Interviewer: A tyrosine at the start of a helix stands out in this site on the Tol-pal system-associated acyl-CoA thioesterase from Pseudomonadota.

The target's sequence is MQGATRGTTGGAGRGAGGEAGAGEGGGRDAFRWPVRVYYEDTDSGGVVYYANYLRFLERARTEWLRALGLEQRALAAEQGVLFAVRRVAVDFLRPARLDDRLEVTAELTRRGRASLELAQEVLRPPEEAPLCRAQVQVACLDAGSLRPRPLPAALLERLA

The starting minibinder, 63 residues long, is DPLYEKVLLEIREAIKELAEENGLTIEELQKSLRIELTRGYDADGRPVYTLRVNDLEVEVSDQ

Modelled complex:
């Protein structure tokens, strides 16, 4: 009986169609993106080929930016900004296999003037140990010159 | 980025070579596998990646 409230609509409209990949609350420390392992991801023996982990990691970074409201094609076209991997270090711990359902995380660990550093893991819930761990530094580049340039204001506002 | 895609192909070749040289399956190799990639520039100012797979190091360029 109690608890009927005139809704202050706390969020955006329902049915916004966005799936964030985030958990229930908005205060999660790490973004997660689901990946299903297909035949094309595997090599002999049904194990994910190692270069494809870097593709999974890249997809998660792309979707992380999209969840922040940033489309890379628009950034390039409208602000002349590209992101490129400057450094990646990946430790491979346990294999992923055909039909696995993975979650790839992305967590901003440092913001430089012209770069971002992220910690990423590939997980296979409900297993506790990650399949791989990565540290990634991406550089913000001018699309024309390919030289480092400051992070765009649009991104900085979203990271605040 | 075409250069980064070339690196991903080079990773495949490097790992296959390491497995064959050590007489290991790829699954067996993964117990101690680490990949590091660093972007830099050559003497002409063109981008290159230094790829390291365990103790094997390869420079990848669009040349």
């Amino acid at each position: 009986m109690q608890g009927a409230t005139r809704g202050t609509t706390g969020g955006a409209g329902r049915g916004a169609g966005g799936e964030a990949g985030a958990g229930e609350g908005g205060g999660r420390d790490a973004f997660r993106w689901p990946v299903r392992v297909y035949y094309e991801d595997t090599d002999s023996g049904g194990v994910v080929y190692y270069a494809n982990y870097l593709r999974f990691l890249e997809r998660a970074r792309t979707e992380w930016l999209r969840a922040l409201g940033l489309e890379q094609r628009a950034l390039a076209a409208e602000q002349g900004v590209l992101f490129a991997v400057r450094r990646v270090a990946v430790d491979f711990l346990r294999p992923a296999r055909l039909d696995d359902r993975l979650e790839v995380t992305a967590e901003l660990t440092r913001r430089g003037r012209a770069s971002l550093e992220l910690a990423q893991e590939v997980l296979r819930p409900p297993e506790e140990a990650p399949l791989c761990r990565a540290q990634v530094q991406v550089a913000c580049l001018d699309a024309g010159s390919l030289r480092p340039r400051p992070l765009p204001a649009a991104l900085l506002e979203r990271l605040a | 980025d075409p250069l980064y895609e070339k690196v991903l192909l080079e990773i495949r070749e490097a790992i296959k070579e390491l497995a064959e040289e050590n007489g290991l399956t790829i699954e067996e190799l993964q117990k101690s596998l680490r990949i590091e990639l660093t972007r830099g520039y050559d003497a002409d100012g063109r981008p290159v990646y230094t790829l390291r797979v365990n103790d094997l190091e390869v420079e990848v360029s669009d040349q």

How do they meet?

Designer: That tyrosine, the target's Tyr50, touches the binder's first helix, the following loop and the first strand. The strand also pairs with the target's backbone from Arg86 to Phe92. All structures and binding changes here are computed for each variant, not measured.

Interviewer: The first round combines Q30F, L33V and R39P. Gain, loss or no change?

Designer: A predicted gain, and all three carry forward. In the binder's loop, Gln30 reaches only the target's Tyr50 and Pro95, whereas Phe30 also lies against Tyr53, Phe92, Leu93 and Arg94. On the strand, Val33 keeps leucine's contacts, and Pro39 gives up a backbone hydrogen bond to the target's Arg86. The ring plausibly fills an aromatic pocket, though this round cannot apportion credit.

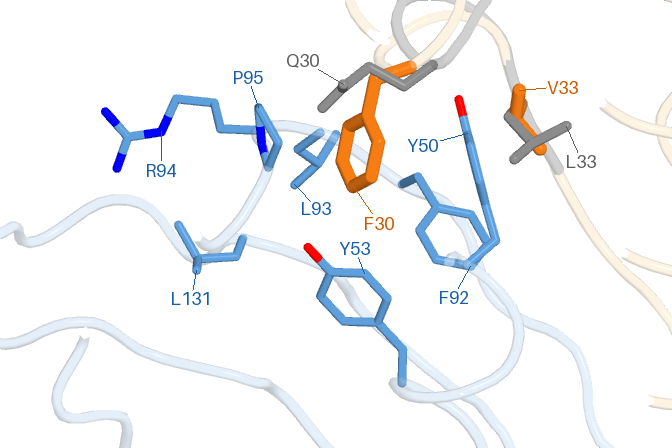
Q30F and L33V, with old side chains gray and new ones orange, beside target residues in blue, including Tyr50, Tyr53 and Phe92. The close-ups each come from a single predicted structure, whose polar contacts are dashed; the text follows the consensus of the predictions, so the two can differ.

Interviewer: Would E21A, F30Q and V33L make the binder better?

Designer: Probably not; predicted binding is far worse. Helix position 21 has no lasting target contact either way. The other mutations restore starting residues, and Gln30 retreats to the target's Tyr50 and Pro95. Losing the ring is the likeliest cause.

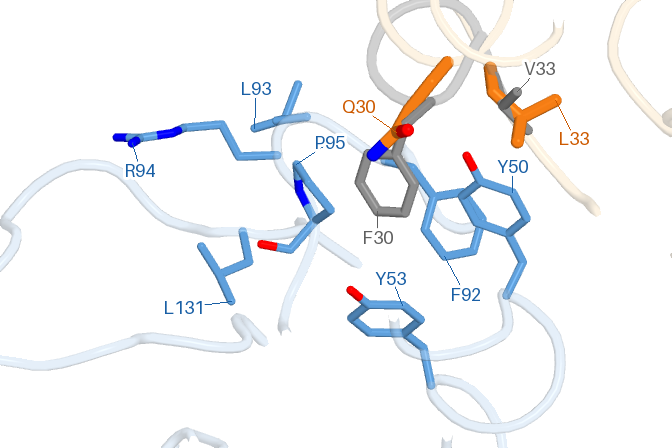
F30Q and V33L near the target's Tyr50, Phe92 and Pro95.

Interviewer: Any binding benefit from V33A, E36I and L37F?

Designer: None; they are a predicted liability. Along the binder's strand, Ala33 still touches the target's Tyr50 and Phe92, Ile36 adds contact with Arg87, and Phe37 rests on Val88. The binder's Lys31 loses the target's Leu93. Alanine may fill its space poorly, but the contacts single out no cause.

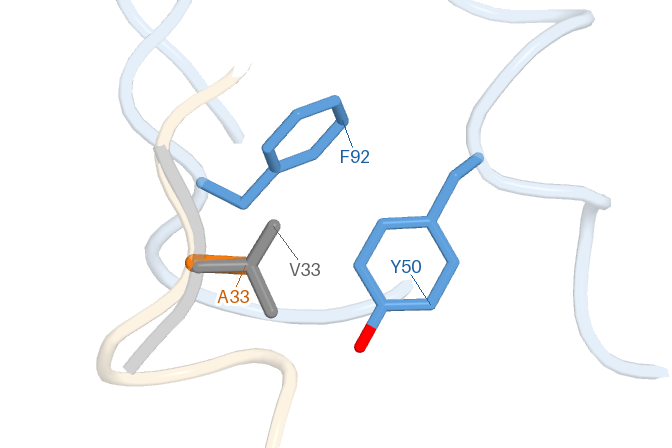
V33A beside the target's Tyr50 and Phe92.

Interviewer: Rank L8Q against the best design so far: which binds more strongly?

Designer: Neither; they are predicted to be equivalent, so Leu8 stays. Glutamine at this helix position keeps the target's Ala51 and releases Arg55, which the binder's Tyr4 picks up. Two hydrogen bonds to the target's Tyr50 also disappear without evident cost.

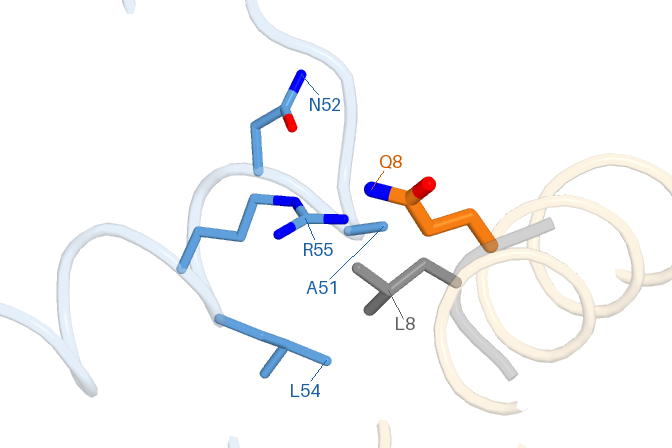
L8Q near the target's Ala51, Leu54 and Arg55.

Interviewer: What about L8Y, V33Y and L37V? Worth it?

Designer: Probably not; binding is predicted to fall sharply. The binder cannot be placed reliably on the target, so there are no new contacts to interpret. Tyrosines may be too bulky where Leu8 meets the target's helix and Val33 meets its aromatic rings, but that is conjecture.

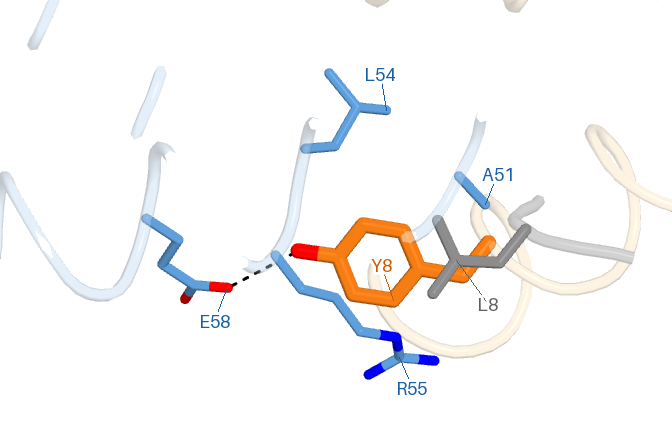
L8Y with the target's Ala51, Leu54, Arg55 and Glu58.

Interviewer: Gain, loss or no change from R34A?

Designer: A large predicted loss. The binder's Arg34 extends from the strand, lies against the target's Asp91 and forms a salt bridge with it. Alanine, short and uncharged, only grazes Val90 and Asp91. Since this mutation comes alone, it suggests that the charge pair matters.

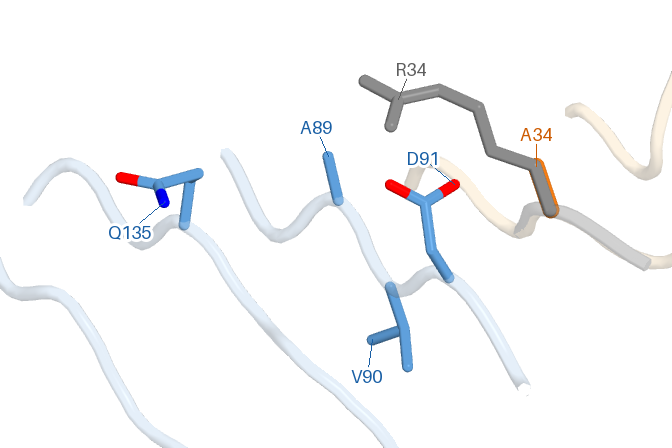
R34A opposite the target's Ala89, Val90 and Asp91.

Interviewer: Would I15V, F30Y and L37V improve the binder?

Designer: Probably not; the prediction is much worse. The binder's Val15 still touches the target's Tyr50, and Val37 stays paired with the target's Val88. Tyr30 hydrogen-bonds to the target's Tyr53 but loses Leu93 and the backbone hydrogen bond with Tyr50. Its hydroxyl may shift the ring, though either valine could contribute.

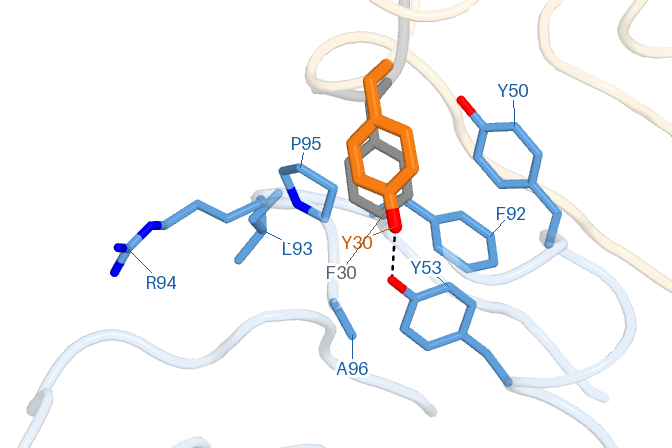
F30Y among the target's Tyr50, Tyr53, Phe92 and Pro95.

Interviewer: Any benefit from L8D, I26L and F30Y?

Designer: None; a heavy penalty is predicted. Tyr30 again loses the target's Leu93. Nearby in the loop, Ile26 rests on the target's Tyr50 and hydrogen-bonds to it, while Leu26 hardly reaches it. Asp8 trades the target's Arg55 for Tyr49. A looser fit around Tyr50 could be responsible.

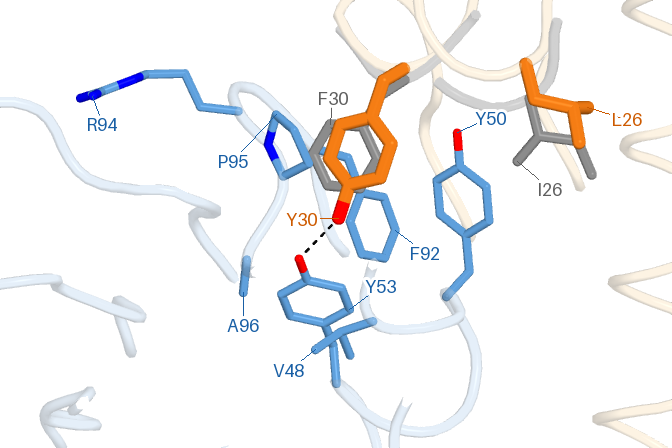
F30Y and I26L around the target's Val48, Tyr50 and Tyr53.

Interviewer: Which binds more strongly, L37K or the best design so far?

Designer: The best design so far, by a wide predicted margin. Leucine and lysine make the same backbone hydrogen bond with the target's Val88, so the contacts don't explain it. Possibly a charge is unwelcome beside that nonpolar residue.

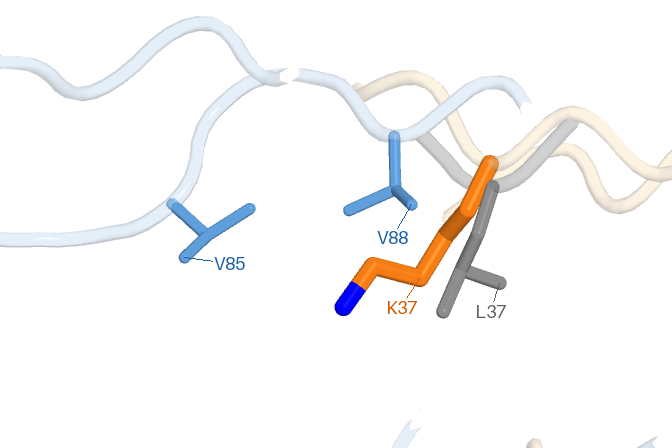
L37K beside the target's Val85 and Val88.

Interviewer: Is T38K worth making?

Designer: Not for binding; no change is expected, and Thr38 stays. Threonine at this strand position skims the target's Arg86 and Arg87, while lysine lies against Arg87. Any extra packing may be offset by bringing two positive charges together.

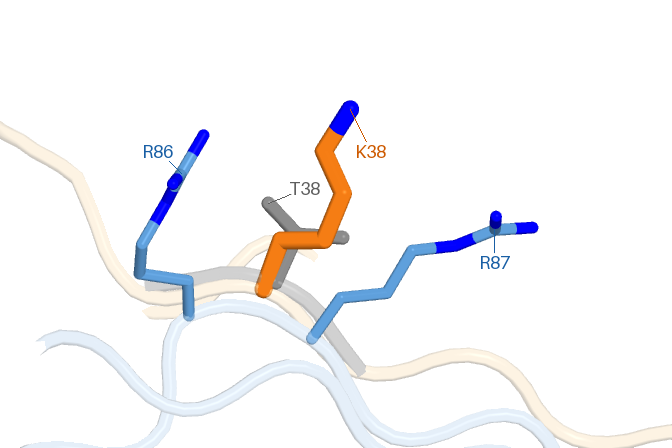
T38K near the target's Arg86 and Arg87.

Interviewer: F30A: gain, loss or no change?

Designer: A steep predicted loss. Alanine retains the backbone hydrogen bond with the target's Tyr50 but none of the ring's packing, and the binder's Ile26 and Lys31 lose contacts too. This isolates the Phe30 side chain, which seems to anchor the surrounding loop.

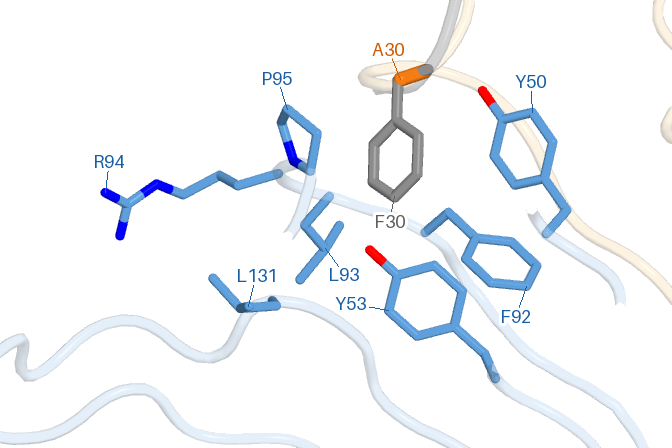
F30A amid the target's Tyr50, Tyr53, Phe92 and Pro95.

Interviewer: Would F30Y alone make the binder better?

Designer: Probably not; it is predicted to bind worse. Tyr30 gains hydrogen bonds to the target's Tyr53 and the backbone of Val48, yet loses Leu93 and the bond with Tyr50. Burying a hydroxyl means stripping away its water, and the new bonds may not repay that.

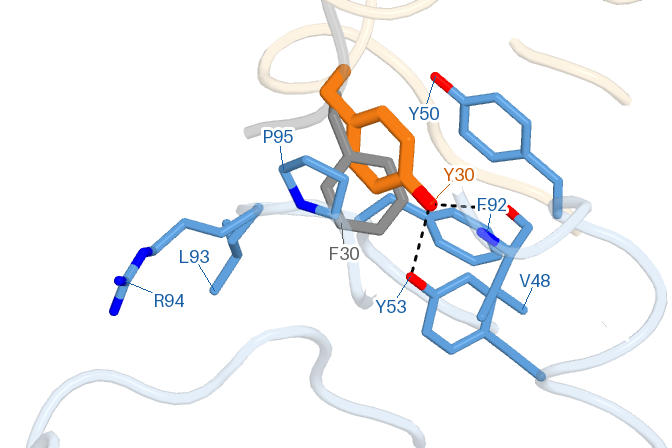
F30Y with the target's Val48, Tyr50, Tyr53 and Leu93.

Interviewer: Any binding benefit from E27L, I35V and L37F?

Designer: None; they are a serious predicted liability. In the binder's loop, Leu27 exchanges glutamate's salt bridge with the target's Arg97 for contact with Val47 and Pro95. On the strand, Val35 loses the target's Tyr50, while Phe37 reaches the target's Leu54 and Val88. The added nonpolar contact apparently fails to compensate, though no single mutation can be blamed.

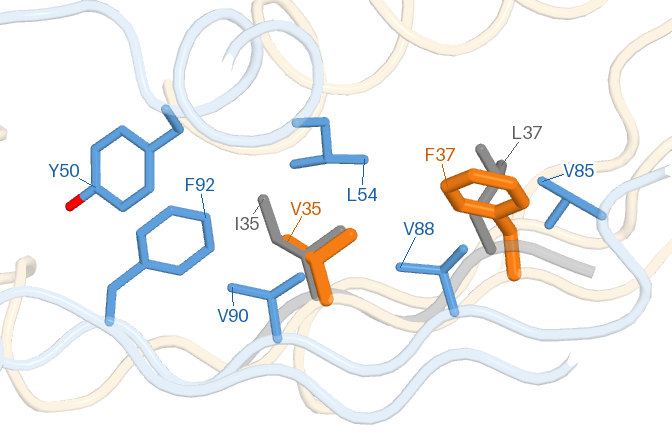
I35V and L37F facing the target's Tyr50, Leu54, Val88 and Phe92.

Interviewer: How does R12D rank against the best design so far?

Designer: The variant is predicted to bind more strongly and becomes the best design so far. Like arginine, Asp12 on the binder's helix touches the target's Tyr49, but it adds a hydrogen bond to the backbone of Ala51. The binder's Leu8 and Ile11 also gain contact with the target's Leu54. A helix begins with exposed backbone NH groups, which probably explains why a carboxylate suits this spot.

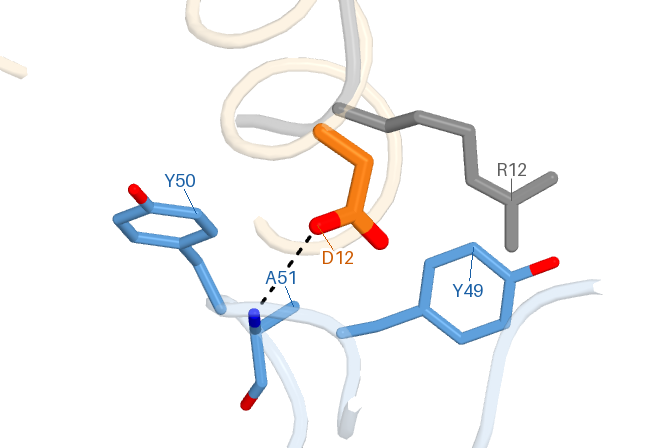
R12D beside the target's Tyr49, Tyr50 and Ala51.

Interviewer: With Asp12 in place, is F30Y worth it?

Designer: Probably not; binding is predicted to fall. This time Tyr30 keeps the target's Leu93 but loses Tyr53 and the hydrogen bond with Tyr50. The binder's Glu27 also loses its salt bridge to the target's Arg97. Again, the pocket seems to accommodate the hydroxyl poorly.

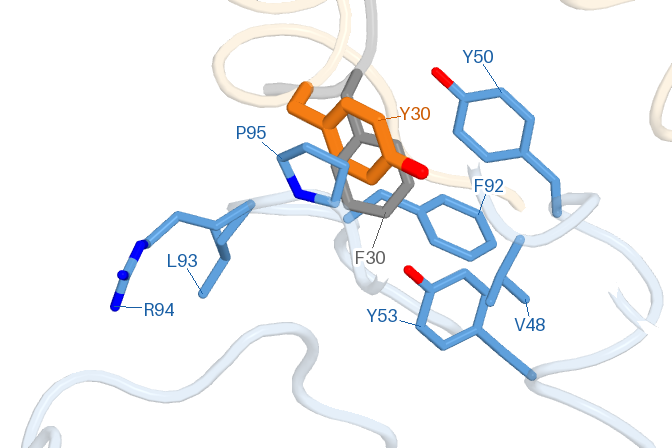
F30Y near the target's Tyr50, Tyr53, Phe92 and Leu93.

Interviewer: Gain, loss or no change from E5W?

Designer: A predicted loss. Glu5, early in the binder's helix, forms a salt bridge with the target's Arg55, whereas tryptophan finds no consistent partner. The binder's Leu8 also slips off the target's Leu54. Bulk appears to be no substitute for the matching charge.

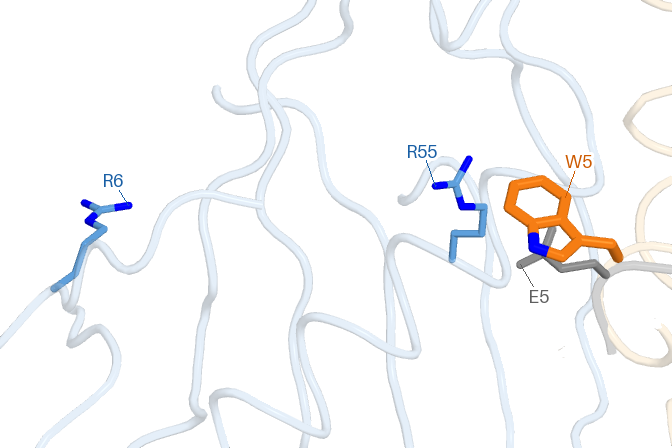
E5W with the target's Arg6 and Arg55.

Interviewer: Would K31G make the binder better?

Designer: Probably, yes; binding is predicted to improve, and the mutation is kept. Lys31 in the binder's loop only brushes the target's Phe92 and Leu93, while Gly31 makes backbone hydrogen bonds with both. Glycine can adopt backbone angles that other residues resist, which may let the pairing extend from the strand into the loop.

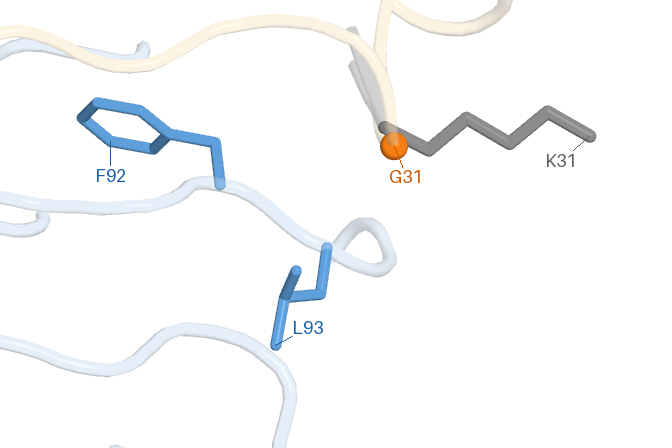
K31G alongside the target's Phe92 and Leu93.

Interviewer: Any benefit from I35V by itself?

Designer: No benefit and no harm are predicted, so Ile35 stays. The shorter valine lets go of the side-chain packing against the target's Leu54 and Val90, but keeps the backbone bond with Val90 and contact with Phe92. Both residues favor strands, and what remains seems sufficient.

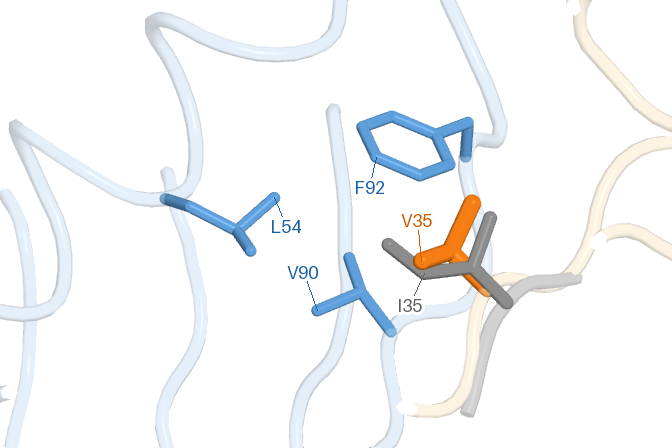
I35V facing the target's Leu54, Val90 and Phe92.

Interviewer: Rank F30L against the best design so far: which binds more strongly?

Designer: The best design so far is predicted to be far stronger. Leu30 still touches the target's Leu93, Arg94 and Pro95 but loses the aromatic Tyr50, Tyr53 and Phe92. The binder's Ile26 and Gly31 lose hydrogen bonds as well. Being nonpolar is apparently not enough without a ring's reach and flat shape.

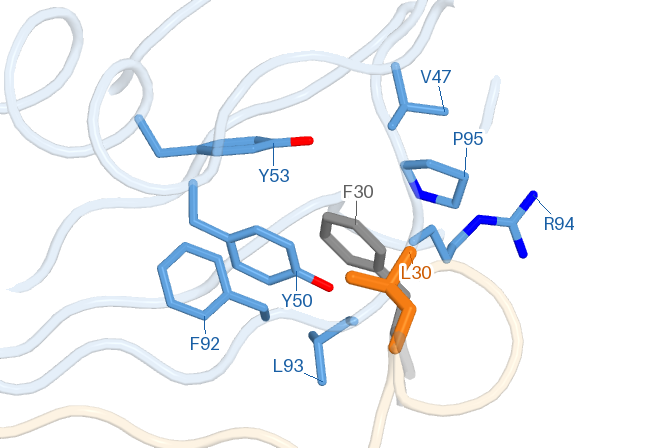
F30L among the target's Tyr50, Tyr53, Phe92 and Pro95.

Interviewer: Which design is best overall?

Designer: The one carrying R12D, Q30F, K31G, L33V and R39P. It is predicted to bind far better than the start, with a confidently modelled interface.

Its sequence is DPLYEKVLLEIDEAIKELAEENGLTIEELFGSVRIELTPGYDADGRPVYTLRVNDLEVEVSDQ

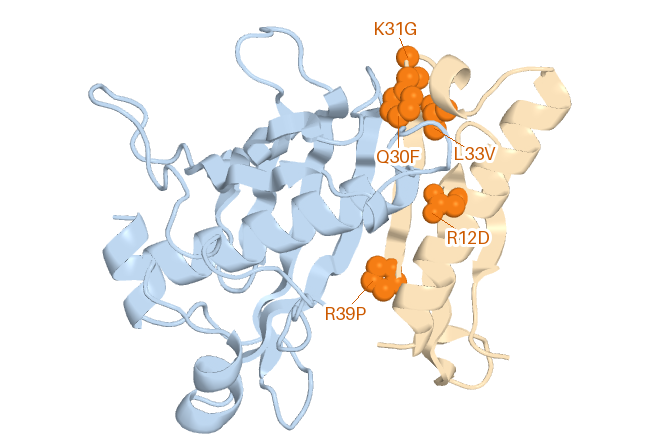
The whole final complex, with the target pale blue, the binder pale orange and the side chains that differ from the start as orange spheres.

Interviewer: So what does this target want from a binder?

Designer: The predictions favor phenylalanine at binder position 30, seated among the target's Tyr50, Tyr53 and Phe92. Beside it they favor glycine at 31 for backbone pairing, and on the helix aspartate at 12, facing the backbone of the target's Tyr50 and Ala51. They also favor complementary charges: the binder's Arg34 against the target's Asp91, and its Glu5 against the target's Arg55. Glutamate at 27 may help similarly, but like valine at 33 and proline at 39, it is never changed alone.

Along the strand, the predictions favor intact backbone pairing with moderate nonpolar side chains: valine at 33, isoleucine or valine at 35, and leucine at 37. They tolerate glutamine at 8 and lysine at 38. They argue against removing the ring at 30 or adding a hydroxyl to it, placing lysine at 37, and giving up the salt bridges at 5 and 34.